# An antibody Fv against the V-type domain of human CEACAM7

The surface covered by this binder is a sheet face and its surrounding loops on the Ig-like V-type domain of human CEACAM7, a cell adhesion molecule. The strands carry tyrosines and several small or aliphatic side chains, while the loops mix polar and charged residues with a few hydrophobic ones.

Target sequence: TNIDVVPFNVAEGKEVLLVVHNESQNLYGYNWYKGERVHANYRIIGYVKNISQENAPGPAHNGRETIYPNGTLLIQNVTHNDAGIYTLHVIKENLVNEEVTRQFYVF

Starting Fv: VH: QVQLVQSGAEVKKPGASVKVSCKASGYALIYDDINWVRQATGQGLEWMGWMIVYSGKTGYAQKFQGRVTMTRNTSISTAYMELSSLRSEDTAVYYCARGLFPGLFSGGPEFEVWGQGTTVTVSS VL: QSVLTQPPSVSAAPGQKVTISCSGSSSNIGLRIVYWYQQLPGTAPKLLIYSTNKRPSGIPDRFSGSKSGTSATLGITGLQTGDEADYYCGTVENIKTLDVVFGGGTKLTVL

A model of the two together, with the target as the first chain:
């Protein structure tokens, strides 16, 4: 799984896309986490494909984040606190899950 | 601190129902899955089912299908498990456990936070 | 009977090491991440190992997990009397329904 950050340097108040490119066919869904660790307390938002086909906000969600069915994350009205590392957890049907990290900066 | 606090012990007669509550504090329940696990005296852990709290969608172990109902009231951060048509074999400690959302999709039962357990005794 | 088989008991002296096995099948342990739980007498289970071989914060490194083929292993070194507990493995049995299964449990006695 590859992620393109658009843009890598985000002006405060603007938006950033973490665009997910995943060729896997059999996915249960996606979770985005703030930081490097996959942990319940840092979950921002997820997308559940096979059970309910819906968005699932987490405790780190603050209403500015949108997840798309392909796992892409949009963050609107970016603040300096949004800068840093984000981890995508790709949940596959064989449960051999994949973790991919990316970061962006805010000016 | 993140906690799950369960309702108190219950004594029931065969054929009755029991409803156990599980209240989250230190986090909002709606963000995660809740699983229910029971343990009869001197025996192992037995998984009963999961609930995606956000949507209310559930999946029950086949053994309990038709007798168990899992619900929630997100405004008071409380999940419920109701078991009907009770038998003496249902005597056990019932636990709720927090899973990552989508909890089982992280590769399995990563249950880091457990309730203290609720003893349910079924006797005539 | 559990689909995950653990020895009913193991024992060893303080300071020694012990392993606890969890035997499954290609459809569960063979394909899945394995979790381990410690249950001290009279308490709720406690997550000991997640992601097959990782420890939550606060779990000392003398606890370890591994997996080979259709079997997982919990290792405990430097045994202490406080390690006397029941130990359970857990995983997903059916990926279509996401059923969780636990092993039958292993009682550890520290002699």
């Amino acid at each position: 799984t590859n992620i393109d950050v658009v843009p890598f340097n985000v002006a405060e108040g603007k938006e950033v896309l973490l665009v997910v490119h995943n060729e896997s066919q059999n996915l249960y869904g996606y979770n985005w986490y703030k930081g490097e660790r996959v942990h319940a307390n840092y979950r921002i938002i997820g997308y559940v494909k096979n059970i309910s086909q819906e968005n699932a906000p987490g405790p780190a969600h603050n209403g500015r984040e949108t997840i798309y069915p392909n796992g892409t994350l949009l963050i609107q009205n970016v603040t300096h606190n949004d800068a840093g590392i984000y981890t995508l957890h790709v949940i596959k049907e064989n449960l051999v899950n994949e973790e991919v990290t990316r970061q962006f900066y805010v000016f | 601190q993140v906690q799950l606090v369960q309702s108190g012990a219950e004594v029931k007669k065969p054929g009755a129902s029991v409803k156990v509550s599980c209240k989250a504090s230190g986090y909002a329940l709606i963000y995660d899955d809740i699983n229910w696990v029971r343990q009869a005296t001197g025996q192992g852990l037995e998984w009963m089912g999961w609930m995606i709290v956000y949507s209310g969608k559930t999946g029950y172990a086949q053994k309990f299908q038709g007798r168990v109902t899992m619900t929630r009231n997100t405004s008071i951060s409380t999940a419920y498990m109701e078991l009907s048509s009770l038998r003496s074999e249902d005597t056990a400690v019932y636990y709720c456990a927090r899973g990552l959302f989508p909890g089982l999709f992280s590769g399995g039962p990563e249950f880091e936070v457990w309730g203290q357990g609720t003893t349910v005794t079924v006797s005539s | 009977q559990s689909v995950l088989t653990q020895p009913p008991s193991v024992s060893a002296a303080p300071g020694q090491k012990v392993t606890i096995s969890c035997s499954g099948s290609s459809s569960n342990i063979g394909l899945r991440i394995v979790y381990w739980y410690q249950q001290l007498p009279g308490t709720a289970p406690k997550l000991l190992i997640y992601s097959t071989n990782k420890r939550p914060s606060g779990i000392p490194d003398r606890f370890s997990g591994s997996k080979s083929g259709t079997s997982a292993t919990l290792g405990i070194t430097g045994l202490q009397t406080g390690d006397e507990a029941d130990y359970y493995c857990g995983t997903v049995e059916n990926i279509k329904t996401l059923d969780v299964v636990f092993g039958g449990g292993t009682k550890l006695t520290v002699l």

Numbering is sequential along each chain, not by an antibody scheme. All structures and effects here came from a model's predictions, and none was measured. At each step, a script mutated the parent sequence, meaning the best design up to then, and the variant was compared with that parent.

## CDR-H1, CDR-H3 and the light-chain loops

Step 1 made heavy-chain Tyr31His + Pro102Gln with light-chain Lys96Leu, and it would seem that they left predicted affinity lower. Neither the starting design nor the variant could be placed confidently on the target, so no contacts explained the loss. Chemically, the mutations shrank an aromatic ring in CDR-H1, released a proline's backbone constraint in CDR-H3 and removed a charge from CDR-L3.

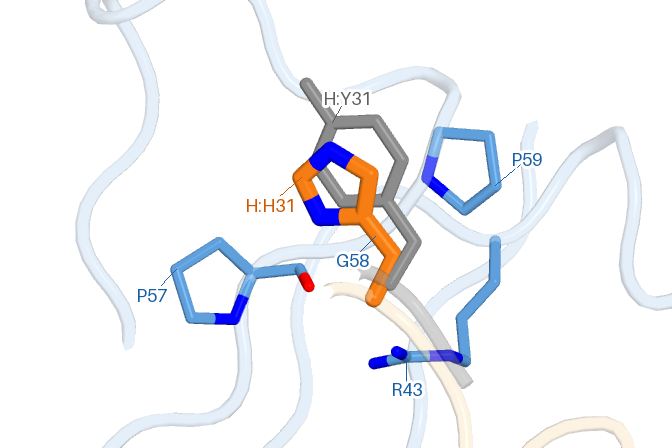
Heavy-chain Tyr31His is shown with the old side chain gray, the new one orange, and target Arg43, Pro57, Gly58 and Pro59 blue. In every panel, a dashed line is a polar contact in that particular model; the discussion ignores those that don't recur across predictions.

In step 2, heavy-chain Tyr31Asn + Pro102Tyr + Leu104Val appeared neutral for predicted binding. CDR-H1 traded a ring for a small amide, while CDR-H3 gained a ring and had an aliphatic side chain shortened. The binding mode remained uncertain.

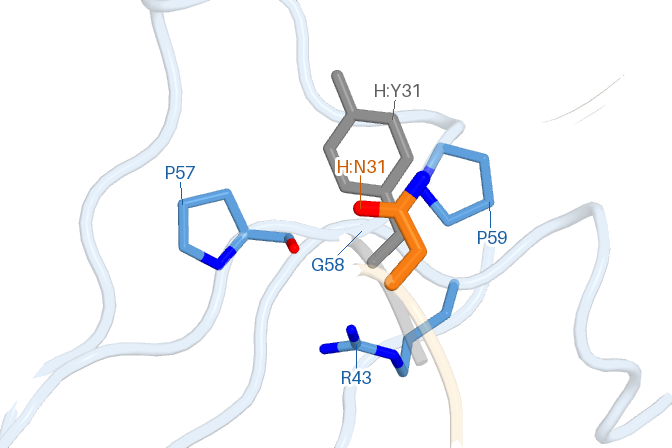
Heavy-chain Tyr31Asn is shown with target Arg43 and Pro57 to Pro59.

Where heavy-chain Tyr31His + Pro102Tyr was made, in step 3, modelled affinity was preserved. This was another way of removing tyrosine from CDR-H1 and adding it to CDR-H3, and it too produced no dependable placement.

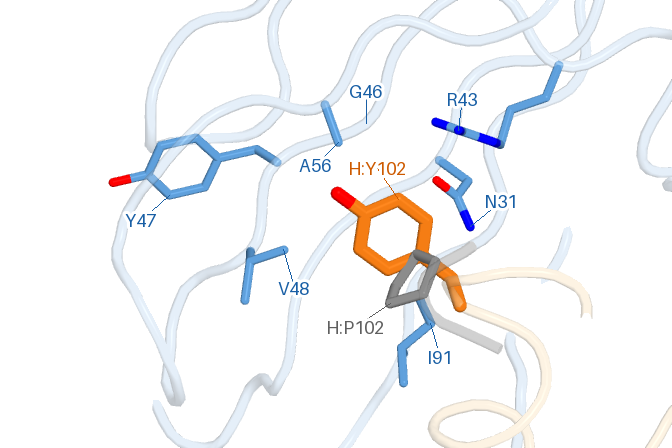
Heavy-chain Pro102Tyr appears with target residues including Asn31, Arg43, Tyr47 and Val48.

For step 4, heavy-chain Pro102Tyr + Ser106Tyr, the model expected binding to fall. Tyr102 had appeared in two neutral combinations, which cast some suspicion on the added bulk at position 106. However, the other mutations differed, and there was no reliable structure to check the idea against.

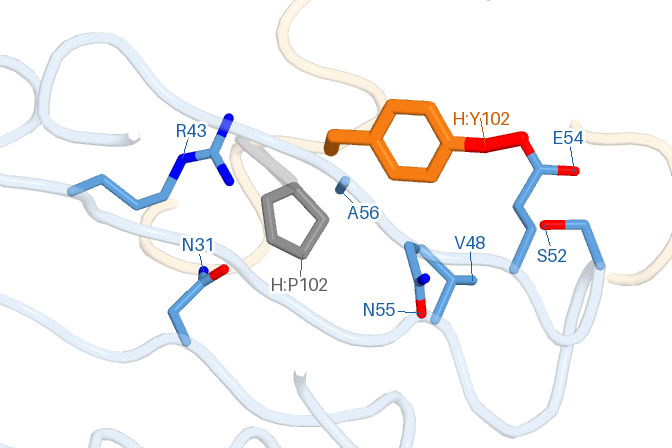
Heavy-chain Pro102Tyr is drawn with target residues including Arg43, Val48, Glu54 and Ala56.

Step 5, heavy-chain Tyr31Met + Asp32Trp, seemed to leave computed affinity lower. The pair made CDR-H1 greasier and replaced a small acid with the largest aromatic side chain. With the complex still unresolved, the cause was unclear.

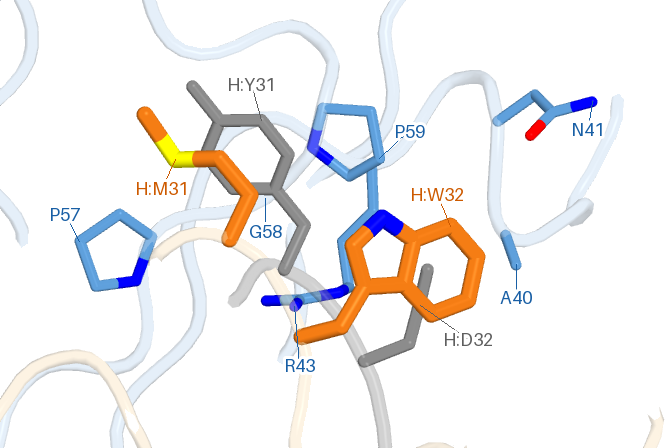
Heavy-chain Tyr31Met + Asp32Trp is shown with target Ala40, Asn41, Arg43 and Pro57 to Pro59.

Step 6 tested heavy-chain Ser106His alone, which appeared neutral in the prediction. An imidazole in place of a small hydroxyl group brought neither an evident cost nor a well-defined complex.

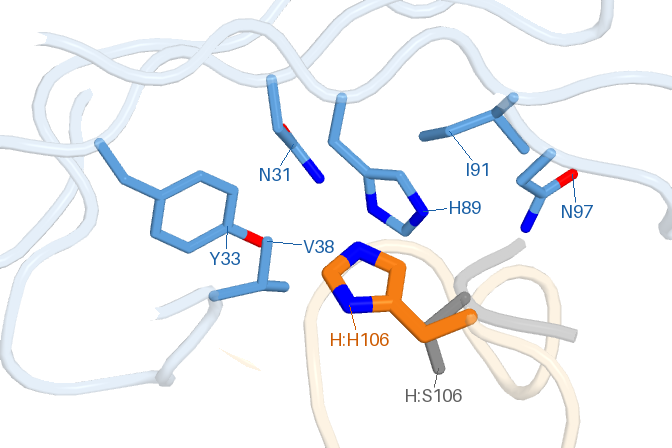
Heavy-chain Ser106His appears with target residues including Tyr33, Val38, His89 and Ile91.

Where step 7 combined heavy-chain Phe101Asn with light-chain Arg32Ser + Ile95Lys, predicted affinity slipped. Two hydrophobic side chains became polar or charged, and CDR-L1 lost its arginine. The docking was too uncertain to assign the loss to any of them.

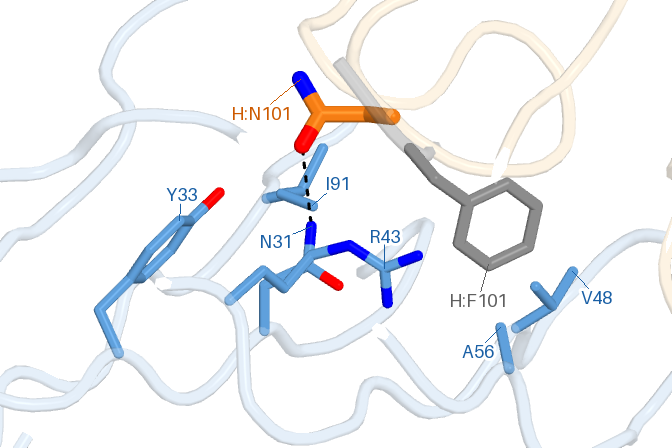
Heavy-chain Phe101Asn is drawn with target residues including Asn31, Tyr33, Arg43 and Ile91.

For heavy-chain Tyr31His + Phe105Tyr, step 8, binding was expected to fall. The second mutation added only a hydroxyl, which can be costly to bury without a partner, but no trustworthy contacts were available to support that reading. The starting design was still the parent sequence.

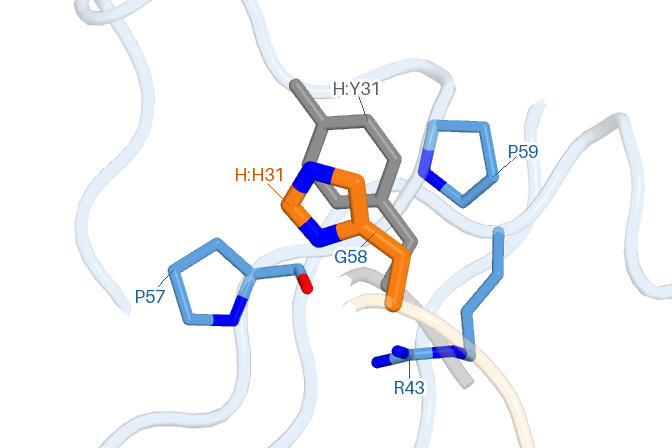
Heavy-chain Tyr31His is shown with target Arg43 and Pro57 to Pro59.

## CDR-L1, CDR-H3 and the target loops at Asn94 and Ala40

Step 9 paired heavy-chain Phe101Leu with light-chain Arg32Val, and it would seem that this left predicted affinity far higher. The Fv now had a defined position on the target. Light-chain Val32 rested against target Asn94, whereas heavy-chain Leu101 made no consistent contact.

Both side chains had become smaller, so one plausible reading was that the long, charged arginine or the phenyl ring had obstructed a close fit. Neither mutation was tested alone, so the credit belonged to the pair. This variant became the parent sequence.

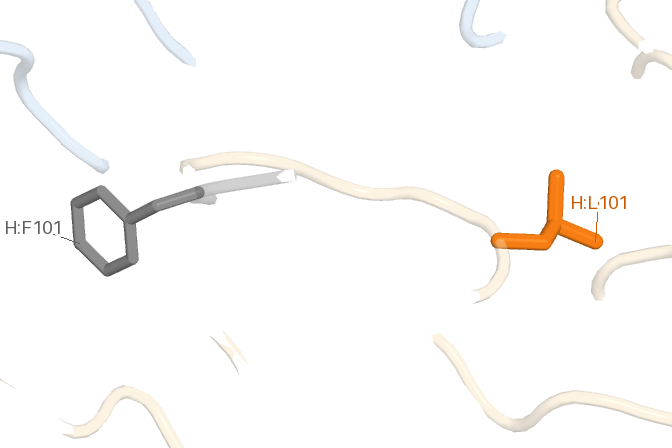
Heavy-chain Phe101Leu is shown with the old binder laid onto the new pose and no target residue near enough to draw.

In step 10, heavy-chain Phe111Asp with light-chain Leu31Ser + Ile33Ala appeared to boost modelled binding. Heavy-chain Phe111 had only grazed target Ala40. Asp111 lay against target His39 and Ala40 and hydrogen-bonded to the Ala40 backbone, a job that suits a short carboxylate and that a phenyl ring cannot do.

Light-chain residue 31 brushed target Asn94 both before and after. Light-chain Ala33 kept the isoleucine's contact with target Leu95 and its backbone-to-backbone hydrogen bond with Asn94. Nearby, light-chain Tyr35 gained a hydrogen bond to the target Leu95 backbone, and light-chain Ile95 settled against target Tyr28. The aspartate offered the most visible explanation, although a slimmer CDR-L1 may also have helped. All three mutations were carried forward.

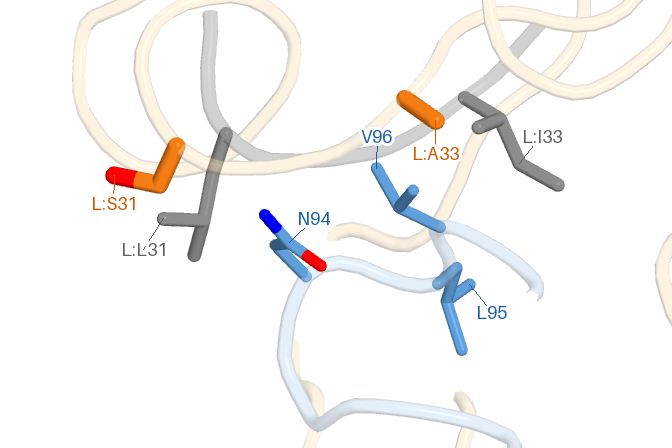
Light-chain Leu31Ser + Ile33Ala is shown with target Asn94, Leu95 and Val96.

## Contacts at target Pro57, Tyr28 and Asn94

Where step 11 joined heavy-chain Tyr31His to light-chain Leu98Ser, predicted affinity was preserved. Heavy-chain Tyr31 had lain along target Pro57, Gly58 and Pro59. Histidine kept the latter two contacts and hydrogen-bonded to the Pro57 backbone, while its own backbone still bonded to target Arg43. Light-chain Ser98 stayed against target Ile51 and replaced the leucine's packing against target Tyr28 with a hydrogen bond.

Light-chain Tyr35 switched its hydrogen bond from target Leu95 to Asn97, and light-chain Ile95 lost its backbone bond to target Tyr28. These exchanges apparently cancelled out, and the parent sequence stayed.

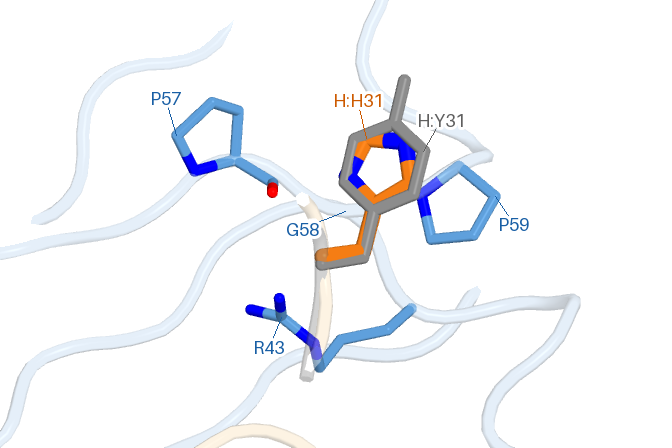
Heavy-chain Tyr31His appears beside target Arg43, Pro57, Gly58 and Pro59.

For step 12, light-chain Ser31His + Lys54His, the model expected binding to hold. His31 skimmed target Asn94 as serine had, and His54 gave up the lysine's faint contact with target Asn97. Light-chain Val32, Tyr35 and Ser51 picked up contacts along that same target loop without a net benefit. Both mutated positions were probably too peripheral to matter much, and neither mutation was kept.

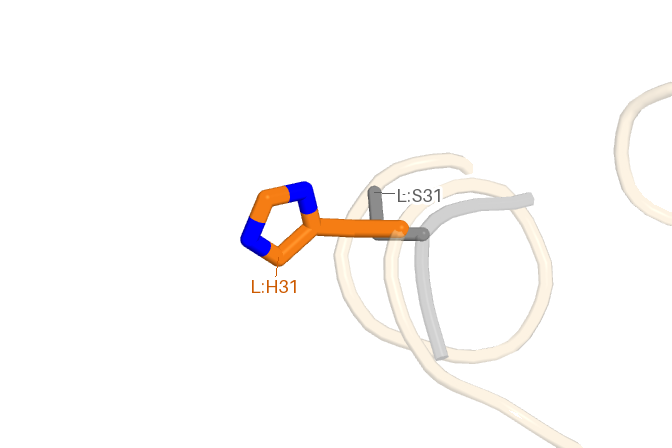
Light-chain Ser31His is shown with no target residue close enough to draw.

## The flanks of CDR-H3

Step 13, heavy-chain Asp111Glu, seemed to leave predicted affinity lower. Glutamate kept the contact with target His39 and the hydrogen bond to the Ala40 backbone, but no longer nestled against Ala40. Light-chain Ile95 also lost its backbone bond to target Tyr28, and new contacts from heavy-chain Ile52, Pro102 and Pro109 did not compensate. Since the charge was unchanged, the extra methylene was probably a poor fit for this loop. Aspartate stayed.

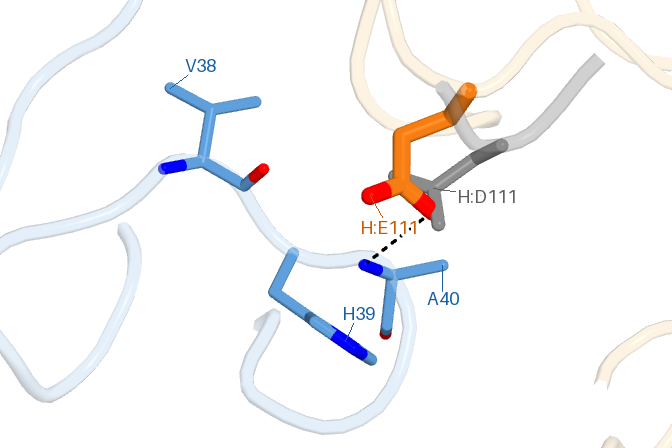
Heavy-chain Asp111Glu is drawn with target Val38, His39 and Ala40.

In step 14, heavy-chain Leu101Ile appeared to boost computed binding. Neither isomer touched the target consistently. Elsewhere, heavy-chain Ile52 gained contact with target Glu54, while light-chain Tyr35 lost its bond to the target Leu95 backbone, so the contacts offered no clear explanation. Isoleucine branches closer to the backbone than leucine and may have helped shape CDR-H3 from within. The mutation joined the parent sequence.

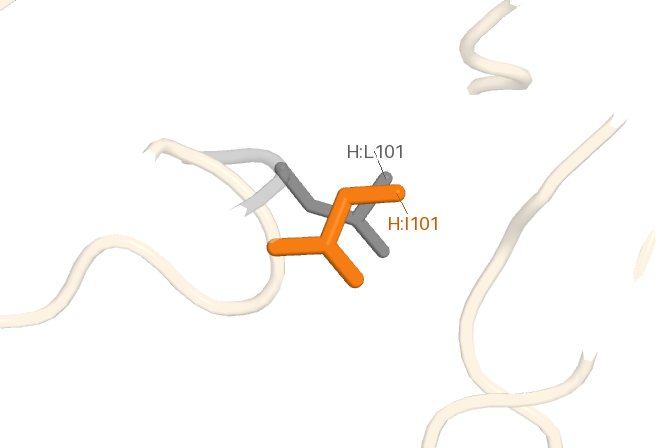
Heavy-chain Leu101Ile is shown with no target residue within drawing distance.

## The target patches around Ile51 and Ala40

Where step 15 made heavy-chain Lys57Tyr with light-chain Ser31Leu, modelled affinity was preserved. Heavy-chain Lys57 had leaned on target Ser52, and tyrosine reached Ile51 as well. The restored light-chain leucine made only glancing contact with target Asn94, like the serine it replaced.

Other heavy-chain contacts were reshuffled: new ones formed with target Gln53 and Ile91, but Trp50 left target Ile51, and Ile52 and Ser55 both left target Glu54. It looked like an even trade, and the parent sequence was retained.

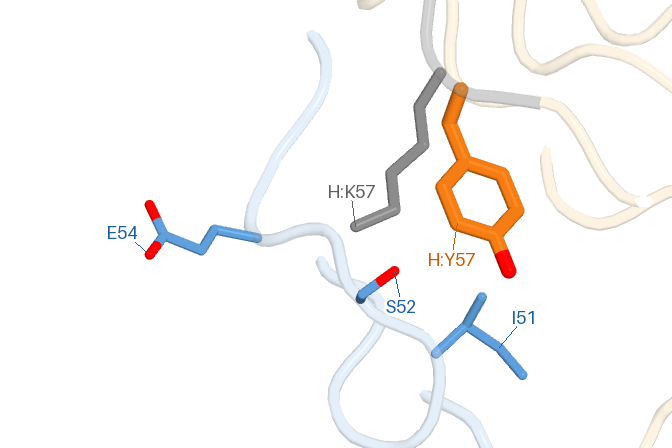
Heavy-chain Lys57Tyr appears with target Ile51, Ser52 and Glu54.

For step 16, heavy-chain Asp111Glu on the parent sequence now carrying Ile101, the model expected binding to fall. Glutamate again held on to target His39 and the backbone hydrogen bond while losing the packing against Ala40. Heavy-chain Tyr27 reached target Ala40, and heavy-chain Ile52 shifted from target Glu54 to Ile51 and Ser52. Heavy-chain Ser55 lost its bond to target Glu54, and light-chain Leu98 lost target Tyr28. The same result in two backgrounds strengthened the inference that side-chain length mattered here.

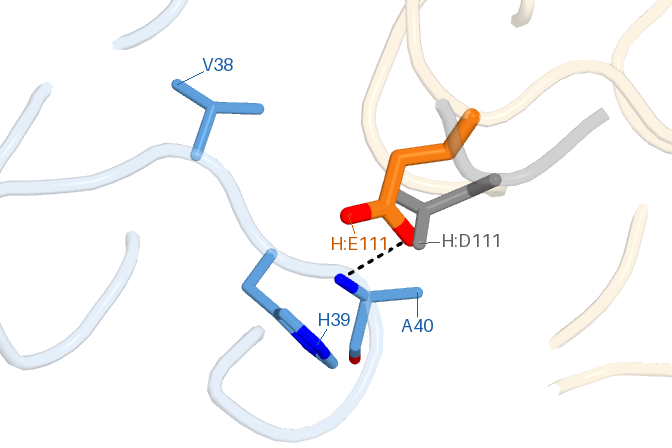
Heavy-chain Asp111Glu is shown beside target Val38, His39 and Ala40.

Step 17, heavy-chain Lys57Leu, seemed to leave predicted affinity where it was. The contact moved from target Ser52 to Ile51, a natural partner for leucine. Heavy-chain Phe105 and light-chain Tyr35 gained contacts, but CDR-H2 again let go of target Glu54, and light-chain Ile95 lost its backbone bond to target Tyr28. The lysine's charge thus looked dispensable, although leucine offered no advantage and was not kept.

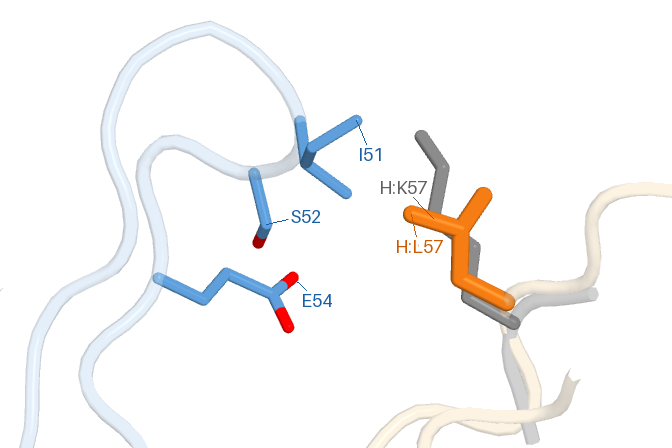
Heavy-chain Lys57Leu is drawn with target Ile51, Ser52 and Glu54.

In step 18, heavy-chain Leu104Glu + Asp111Leu with light-chain Lys96Leu appeared to compromise predicted binding severely. The Fv adopted a different binding mode. Heavy-chain Leu104 had sat against target Val48 and Ile51 with its backbone bonded to target Asn31, and glutamate retained only the Ile51 contact. Heavy-chain Leu111 lost the aspartate's hold on target His39 and Ala40, while light-chain Leu96 lost the lysine's marginal contacts with target Asn50 and Ile51.

Putting a charge on a hydrophobic patch while removing a polar anchor was a likely cause, though the three mutations could not be separated. None was carried forward.

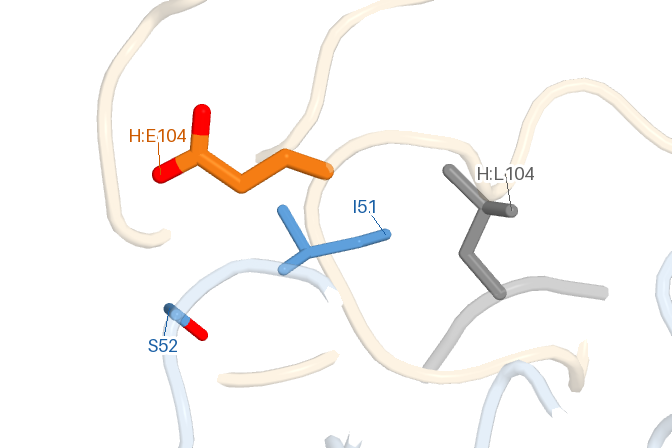
Heavy-chain Leu104Glu is shown with target Ile51 and Ser52, with the old binder laid onto the new pose.

For step 19, light-chain Leu98Ile, the model expected binding to hold. Isoleucine bridged target Tyr28 and Ile51 just as leucine had, suggesting that this spot was indifferent to branching. Heavy-chain Tyr27 gained contact with target Ala40, and heavy-chain Lys57 bonded to the target Ile51 backbone, while the CDR-H2 contacts with target Glu54 disappeared. The parent sequence stayed.

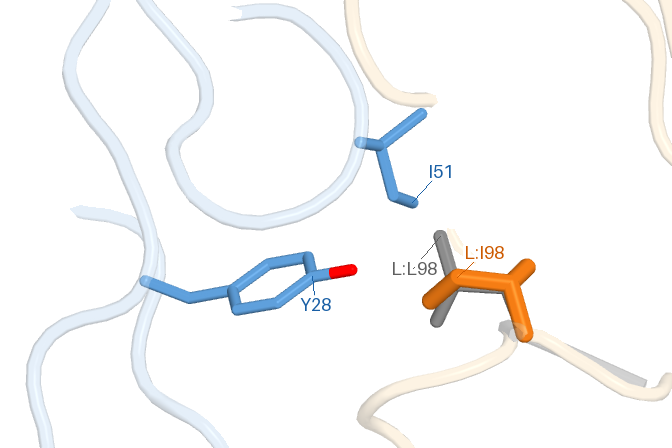
Light-chain Leu98Ile appears with target Tyr28 and Ile51.

## The interface as a whole

The best design came from step 14. Relative to the start, it carried heavy-chain Phe101Ile + Phe111Asp and light-chain Leu31Ser + Arg32Val + Ile33Ala. Its predicted binding was far better, and its interface was modelled with confidence.

Final Fv: VH: QVQLVQSGAEVKKPGASVKVSCKASGYALIYDDINWVRQATGQGLEWMGWMIVYSGKTGYAQKFQGRVTMTRNTSISTAYMELSSLRSEDTAVYYCARGLIPGLFSGGPEDEVWGQGTTVTVSS VL: QSVLTQPPSVSAAPGQKVTISCSGSSSNIGSVAVYWYQQLPGTAPKLLIYSTNKRPSGIPDRFSGSKSGTSATLGITGLQTGDEADYYCGTVENIKTLDVVFGGGTKLTVL

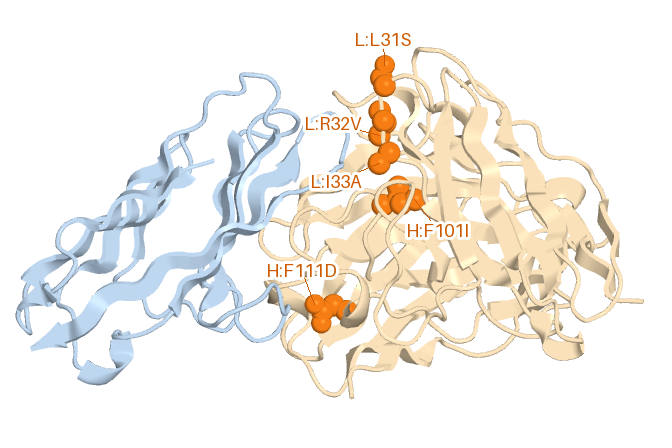
The final complex is shown with the target pale blue, the binder pale orange and the side chains that differ from the start as orange spheres.

The predictions favored a hydrophobic CDR-H3 tip on the sheet face. Heavy-chain Leu104 covered target Val48 and Ile51, and Phe105 covered target Arg43, Gly46, Val48 and Ala56, with both adding backbone hydrogen bonds. Around them, heavy-chain Tyr31 and Tyr54 lay against target Pro57, Trp50 met target Ile51, and Ile52 and Ser55 engaged target Glu54.

On the light-chain side, the favored design surrounded target Leu95 with aliphatic residues: compact Val32 and Ala33 from CDR-L1, and Val92 and Ile95 from CDR-L3. At target His39 and Ala40, the model preferred a short hydrogen-bond acceptor, heavy-chain Asp111. It also preferred isoleucine to leucine at heavy-chain 101, despite the lack of steady contact. Heavy-chain 31 and 57 and light-chain 31 and 98 accepted alternatives without a predicted gain.

The predictions argued most directly against glutamate at heavy-chain 111. On the weaker evidence of combined mutations, they also favored avoiding a charge at heavy-chain 104, a hydrophobic side chain at heavy-chain 111, and the bulky pairing of heavy-chain Phe101 with light-chain Arg32.